The target is a muconolactone isomerase domain-containing protein from Pseudomonadota.

Target sequence: MEFLVRLEFAFPDEETKNAIVAAERDAGNALQEQGVLLRIWRDPGQPANWTLWKAADATEFHTIFSGLPAFPYFRNVRIHPLASHPIDPGHQV

Starting antibody Fv, numbered sequentially along each chain: VH: QVQLKESGPDLVQPSQTLSLTCTVSGFSLTDYGVHWVRQPPGKGLEWVGTLTATGKTHYNSALKSRLSISRDTSKNQVFLKLSSLETEDTAMYYCTRRVFGKNFTDLEDYWGQGTSVTVSS VL: DIQMTQTTSSLSASLGDRVTFSCRASQDIGKSLNWYQQKPDGTVKLLIFYSSKLESGVPSRFSGSGSGTDYSLTIANLEQEDFATYFCQQTVSYPFTFGSGTKLEIK

Computed backbone of the complex, before any changes:
């Protein structure tokens, strides 16, 4: 099951930002290695990104997503569960 | 019972291409990525590259021009090819897998036993 | 690239001792630091991840600490099996660099 996410982030200070971004990058790299984080894009001109995720269901997605180091600093999170489409049956796995 | 096992030639000549295989069991290459790490004799560990579950590669910049990492998911194999070999490429070569648990509280880390490669004329 | 520095190449200690290994990163790595044990036969095992989290199956006499750029591994009550080489690694960004290692030798 795929999830398209847009989120914003706000950090209270630069020291917190630097430490959390390092940890979040580690988590993001590991999730990409596991095929859980499929794609990530910056949202141009905003402290925001778009991400495409793979998980078995919404509960598993929530467990992974809420465990991210930056989760306490996420703002305006929008999550769109996606169904597969016959025109694009080959998700990269 | 996740396992990774490296195999390939133990002696190769300079200027040739090294071809190593990491054979995995207990997991699918479409679910988890694999890392290659090497260790020259008497020296420290050096990360060589990563192949992700979706087939994306990341290479150590010092090796990138000579390095290719690929896979055959149906055979549970990851391949490392290192061209234009130099004596400095003599090392123990390992393949590894790391996986965070669902809530990032556990890390499952597995290493192969390593395969020794000597580059000598 | 992020450099990882282990300035001590070897330590000597006796059974039952407490030892501490040090590791420094060239920039803030947000506790994204692993500690590995390499035994003389070349086998490598993860001990600690995320600076202080103990890997499953690793004895509780191992502990890790640190944040920012300074990290340490401590082994309390040394046992025969603990005489090995210890490496730190940052996992923030590619290349995932290792320290040069510290060899623990029996005295």
């Amino acid at each position: 099951m795929e999830f398209l996410v847009r989120l914003e982030f706000a950090f209270p200070d630069e020291e917190t930002k630097n430490a959390i971004v390092a940890a979040e990058r580690d988590a993001g790299n590991a999730l990409q290695e596991q095929g859980v984080l499929l794609r990530i894009w910056r949202d141009p001109g905003q402290p925001a990104n778009w991400t495409l995720w793979k998980a078995a269901d919404a509960t598993e997605f929530h467990t992974i997503f809420s465990g991210l180091p930056a989760f306490p600093y996420f703002r305006n999170v929008r999550i769109h569960p996606l169904a597969s489409h016959p025109i694009d049956p080959g998700h990269q796995v | 019972q996740v396992q990774l096992k490296e195999s390939g030639p133990d002696l190769v000549q300079p200027s040739q291409t090294l071809s190593l295989t990491c054979t995995v069991s207990g997991f699918s290459l479409t679910d988890y990525g694999v890392h290659w790490v090497r260790q020259p004799p008497g020296k420290g560990l050096e990360w060589v590259g990563t192949l992700t579950a979706t087939g994306k590669t990341h290479y150590n910049s010092a090796l990138k021009s000579r390095l290719s990492i690929s896979r055959d998911t149906s055979k549970n194999q990851v391949f490392l090819k290192l061209s234009s070999l130099e004596t400095e490429d003599t090392a123990m070569y390992y393949c590894t897998r790391r996986v965070f648990g669902k809530n990032f509280t556990d890390l499952e880390d597995y290493w192969g036993q390593g395969t020794s490669v000597t580059v000598s004329s | 690239d992020i450099q990882m520095t282990q300035t001590t190449s070897s330590l000597s200690a006796s059974l039952g001792d407490r030892v501490t290994f040090s590791c420094r990163a060239s920039q803030d790595i947000g506790k994204s630091l692993n500690w590995y044990q390499q035994k003389p036969d070349g086998t490598v095992k993860l001990l600690i991840f995320y600076s202080s989290k103990l890997e499953s199956g690793v004895p509780s006499r191992f502990s890790g600490s640190g944040s920012g750029t300074d990290y340490s591994l401590t082994i309390a009550n040394l046992e025969q099996e603990d005489f090995a080489t210890y490496f730190c690694q940052q996992t923030v960004s590619y290349p995932f660099t290792f320290g040069s290692g510290t060899k623990l030798e029996i005295k």

All structures and effects on binding described here came from modeling and have not been tested experimentally.

## Variant 1: VH glycine 33

VH G33→S was predicted to be severely damaging. In the starting design, which served as the first reference, this CDR-H1 glycine formed a backbone-to-backbone hydrogen bond with target E33. With serine, the model could not place the antibody confidently. Such a close backbone approach may have left little room for a side chain.

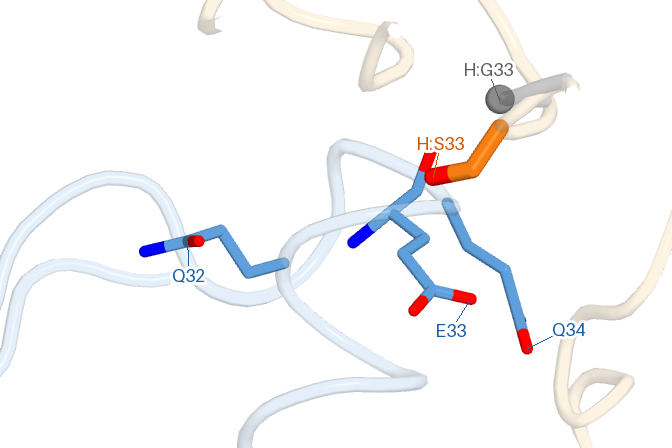
VH G33→S laid onto the reference pose near target Q32, E33 and Q34, with the old side chain in gray, the new one in orange and target residues in blue. The close-ups each come from a single predicted structure, whose polar contacts are dashed; the description keeps to bonds found in a majority of the models.

## Variant 2: VL threonine 91

VL T91→S was predicted to be tolerated, leaving the reference unchanged. Both residues hydrogen-bonded to target D26 from CDR-L3, and VL F96 gained packing against target N29. The shared hydroxyl seemed to matter more than threonine's extra methyl group.

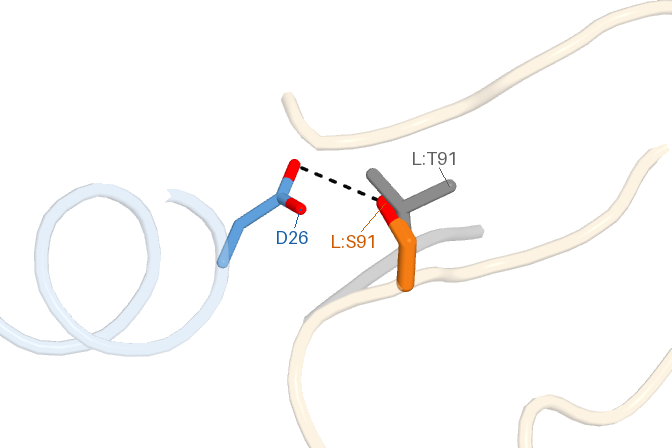
VL T91→S beside target D26.

## Variant 3: VL isoleucine 29

By the model, VL I29→V made binding neither more nor less likely, and it was not kept. Either side chain only grazed target A22 from CDR-L1. Elsewhere, VL F96 gained packing on target N29, while target E33 lost its packing with VH T50 and its hydrogen bond with VL Y94, at no evident net cost.

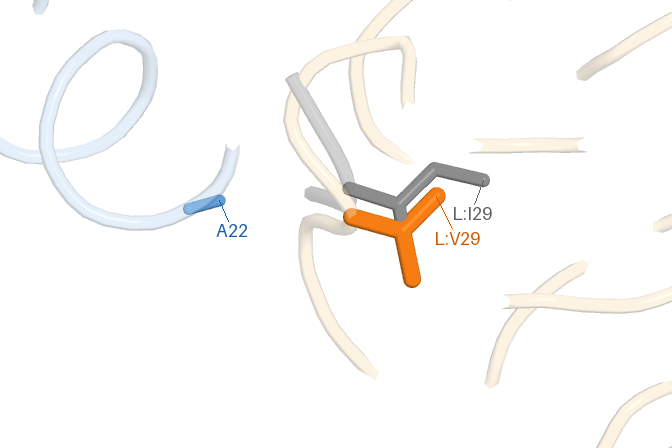
VL I29→V beside target A22.

## Variant 4: VL glycine 30

VL G30→N left the antibody far less likely to bind, by the model. The CDR-L1 glycine had brushed target A19, A22 and A23, a flat stretch of helix, whereas the asparagine variant had no reliable pose. A larger residue may have crowded that surface or disturbed a loop shape that depended on glycine.

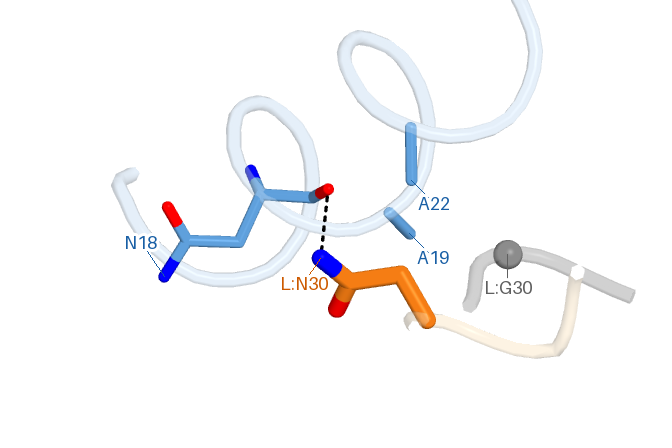
VL G30→N near target N18, A19 and A22.

## Variant 5: VH histidine 58

VH H58→K was predicted to be advantageous and became the reference. Histidine and lysine both hydrogen-bonded to target Q32 from CDR-H2, so the contacts did not explain the gain. Lysine's longer, more flexible side chain might have reached the glutamine more comfortably.

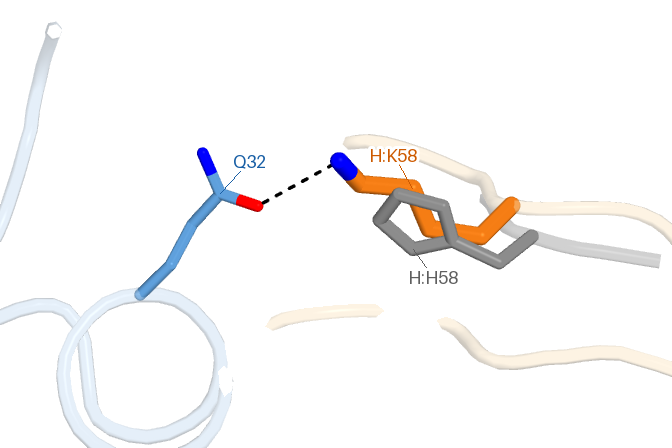
VH H58→K beside target Q32.

## Variant 6: VH aspartate 31

The model judged VH D31→P heavily damaging, and it was dropped. The CDR-H1 aspartate had only skimmed target Q34, and proline made no consistent target contact. So faint a touch hardly accounted for the loss. More plausibly, proline's rigid backbone distorted the loop that carried VH G33.

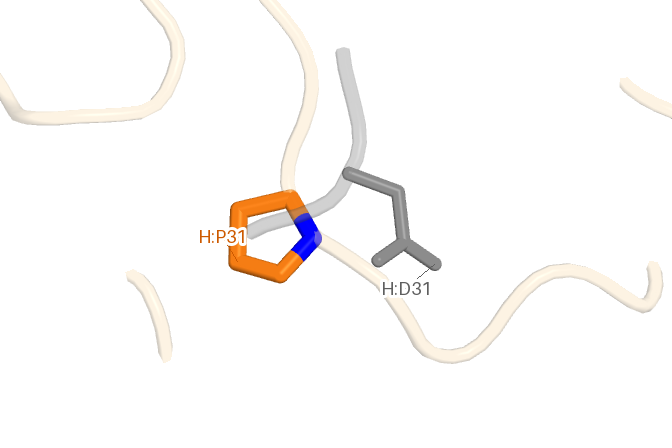
VH D31→P, with no target residue close enough to be drawn.

## Variant 7: VL valine 92

With VL V92→L, the antibody was less likely to bind, by the model, so valine stayed. Both CDR-L3 residues packed against target A22 and R25 and hydrogen-bonded through the backbone to target N29. The variant even added packing of VH V99 on target Q34, VH K102 on target T63 and VL Y50 on target A23. These contacts offered no reason for the decline, though compact, beta-branched valine may have suited the loop better.

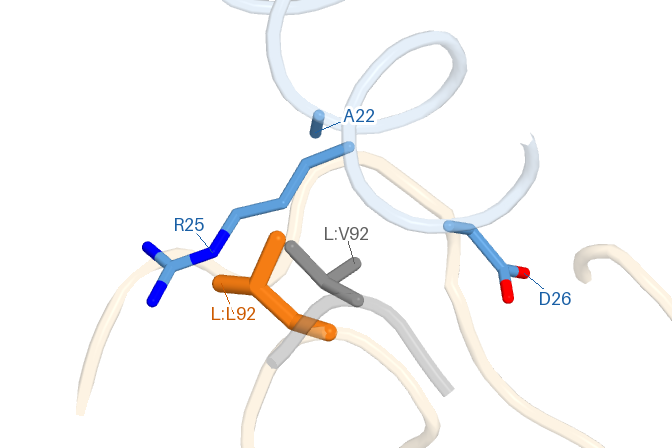
VL V92→L near target A22, R25 and D26.

## Variant 8: VH glycine 33

VH G33→A was predicted to be damaging, though less so than serine, and was set aside. Alanine packed against target E33 but lacked glycine's backbone hydrogen bond to it. The bond from the VH F100 backbone to target Q34 also disappeared. New packing of VH V99 on target Q34 and the separation of like charges, VH K56 and target R39, did not compensate. Together, the two substitutions suggested that even a methyl group was too much here.

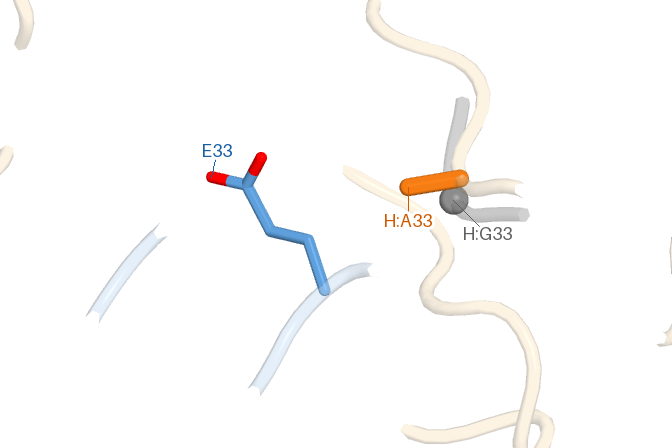
VH G33→A beside target E33.

## Variant 9: VL serine 93

VL S93→D made binding more likely, by the model, and joined VH K58 in the reference. The CDR-L3 serine had scarcely reached target N29. Aspartate hydrogen-bonded to it, and also packed against target R25 and formed a salt bridge with that arginine. Next door, VL V92 gained a backbone-to-backbone hydrogen bond with target D26. A short acidic side chain appeared well matched to this pairing of a positive charge and an amide.

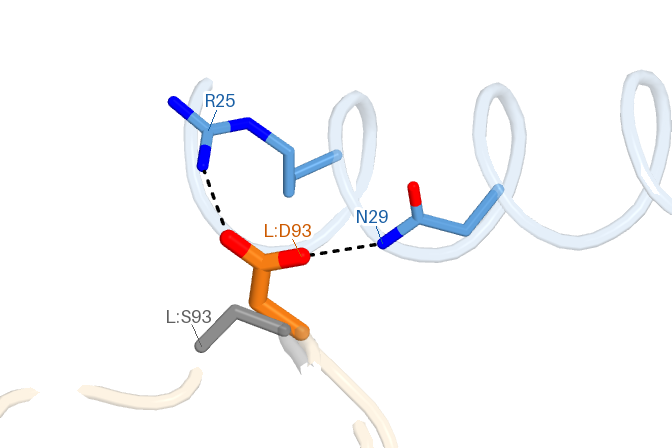
VL S93→D near target R25 and N29.

## Variant 10: VH lysine 58

VH K58→P was predicted to be damaging, and lysine was retained. The hydrogen bond to target Q32 vanished, with no stable target contact in its place. Unlike histidine and lysine, proline had no hydrogen-bond donor to offer, and it may also have strained the backbone.

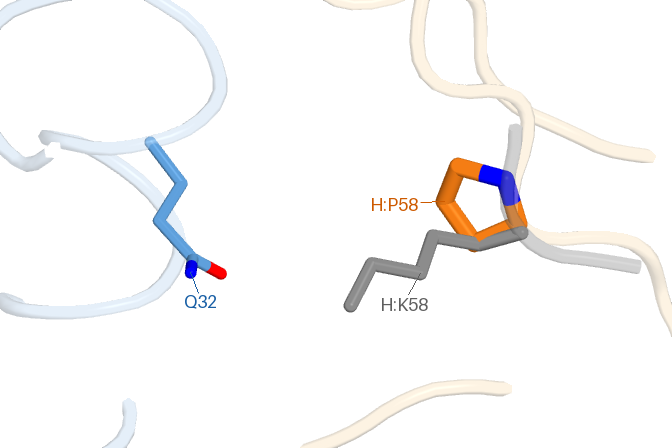
VH K58→P near target Q32.

## Variant 11: VH lysine 102

The model treated VH K102→R as neutral, so the reference stood. In CDR-H3, lysine had packed against target E60, T63 and I64 and formed a salt bridge with that glutamate. Arginine kept only the packing on T63, while VL D28 gained contact with target A19. The salt bridge apparently contributed little.

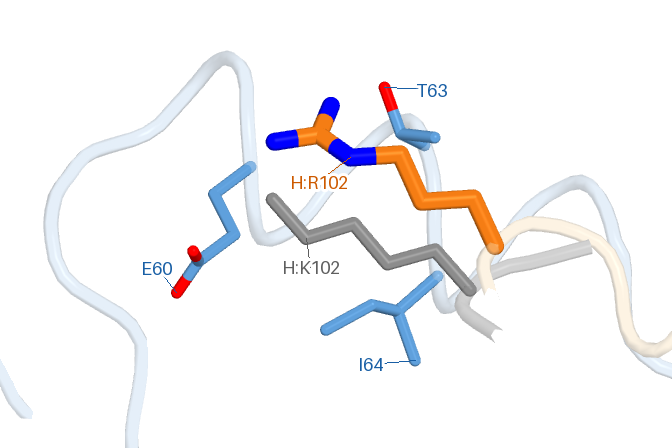
VH K102→R near target E60, T63 and I64.

## Variant 12: VH phenylalanine 104

VH F104→W was predicted to be tolerated but was not carried forward. Both CDR-H3 rings packed against a nonpolar patch formed by target A27, L31, G67 and L68. Tryptophan added a hydrogen bond to the backbone of target I64, without a clear benefit. Covering the patch seemed to be the main job, and either aromatic did it.

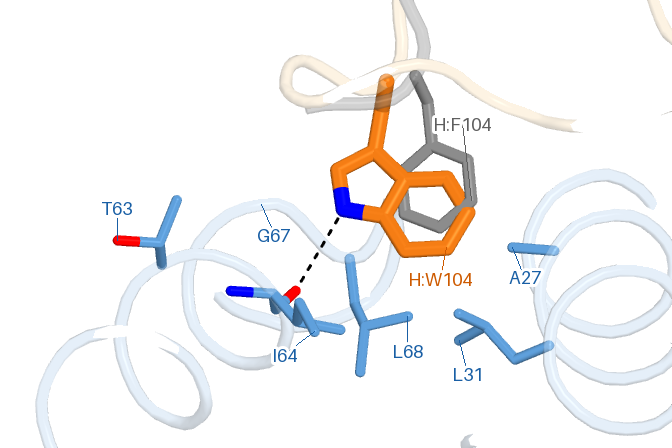
VH F104→W among target A27, L31, T63, I64, G67 and L68.

## Variant 13: VH lysine 102

VH K102→S left the predicted likelihood of binding about the same, and lysine remained. Serine gave up the salt bridge to target E60 and made only glancing contact with target T63 and I64. Along with the arginine result, this suggested that neither length nor charge mattered much here.

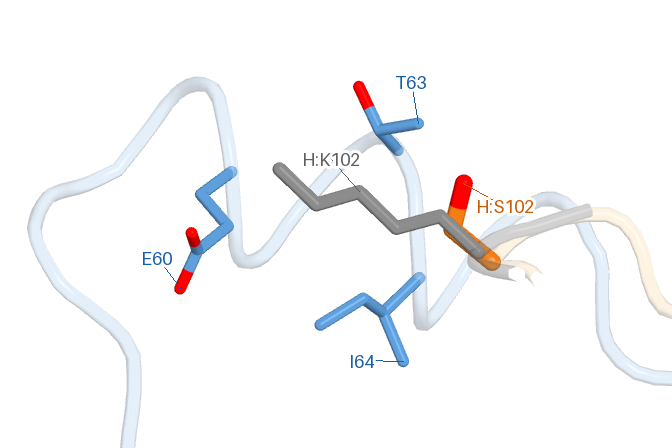
VH K102→S near target E60, T63 and I64.

## Variant 14: VH phenylalanine 100

VH F100→Y was predicted to be advantageous and entered the reference. The CDR-H3 phenylalanine had packed on target A30, with a backbone hydrogen bond to target Q34. Tyrosine lost that bond but kept the packing, and it both packed against and hydrogen-bonded to target D26. The likely benefit was a hydroxyl that could reach the aspartate while the ring still covered the alanine.

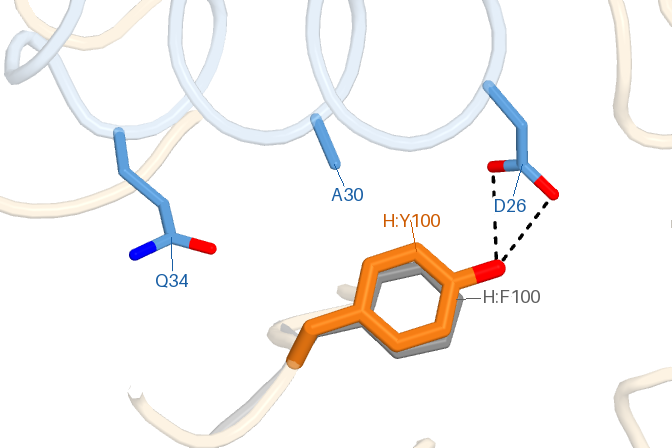
VH F100→Y near target D26, A30 and Q34.

## Variant 15: VL glycine 30

By the model, VL G30→I made binding much less likely, and it was discarded. Isoleucine packed against target A19 and A22, which glycine had only brushed. However, VL S32 lost its hydrogen bond and packing with target D26, and VH T50 lost its packing on target E33. Since polar asparagine and nonpolar isoleucine both fared poorly, the problem was probably bulk or loop geometry.

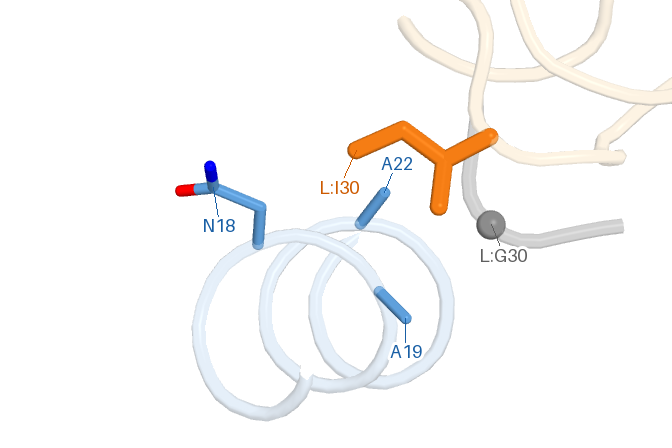
VL G30→I near target N18, A19 and A22.

## The final design

The best design combined VH H58→K / VH F100→Y / VL S93→D. It had a confidently modeled interface and was predicted to be far more likely to bind than the starting antibody.

Final sequences: VH: QVQLKESGPDLVQPSQTLSLTCTVSGFSLTDYGVHWVRQPPGKGLEWVGTLTATGKTKYNSALKSRLSISRDTSKNQVFLKLSSLETEDTAMYYCTRRVYGKNFTDLEDYWGQGTSVTVSS VL: DIQMTQTTSSLSASLGDRVTFSCRASQDIGKSLNWYQQKPDGTVKLLIFYSSKLESGVPSRFSGSGSGTDYSLTIANLEQEDFATYFCQQTVDYPFTFGSGTKLEIK

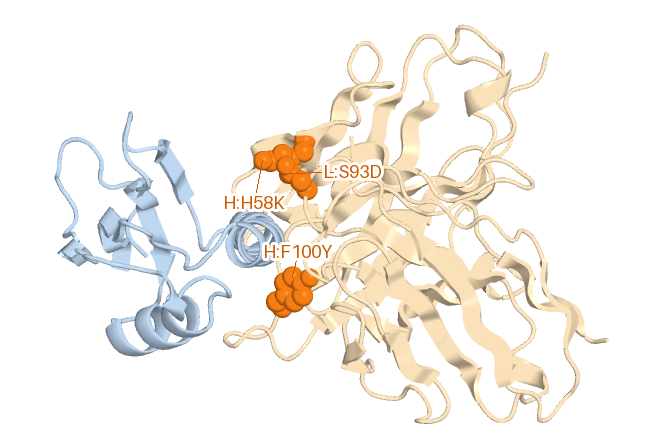
The whole final complex, with the target in pale blue, the antibody in pale orange and the side chains that differ from the start as orange spheres.

## What this target wants from a binder

The predictions favored hydrogen-bond donors and positive charge around two acidic residues on one target helix, D26 and E33, both of which formed salt bridges with VH R98. Target D26 accepted hydrogen bonds from VH Y100, VL S32 and VL T91, where serine also served. Target E33 bonded to VH H35, VL Y94 and the backbones of VH G33 and A53.

Around this core, the model preferred lysine at VH 58 for target Q32, valine over leucine at VL 92, and aspartate at VL 93 for target R25 and N29. That aspartate kept its packing and hydrogen bond in the final model, although its salt bridge did not persist. Aromatics suited the nonpolar surface: tyrosine at VH 100 over target A30, and phenylalanine or tryptophan at VH 104 over target A27, L31, G67 and L68. VH 102 was permissive, and VL 29 tolerated valine.

The predictions argued against replacing the glycines at VH 33 and VL 30, and against proline at VH 31 or VH 58. Extra packing was no advantage in the model when it came at the expense of hydrogen bonds to target D26 or E33.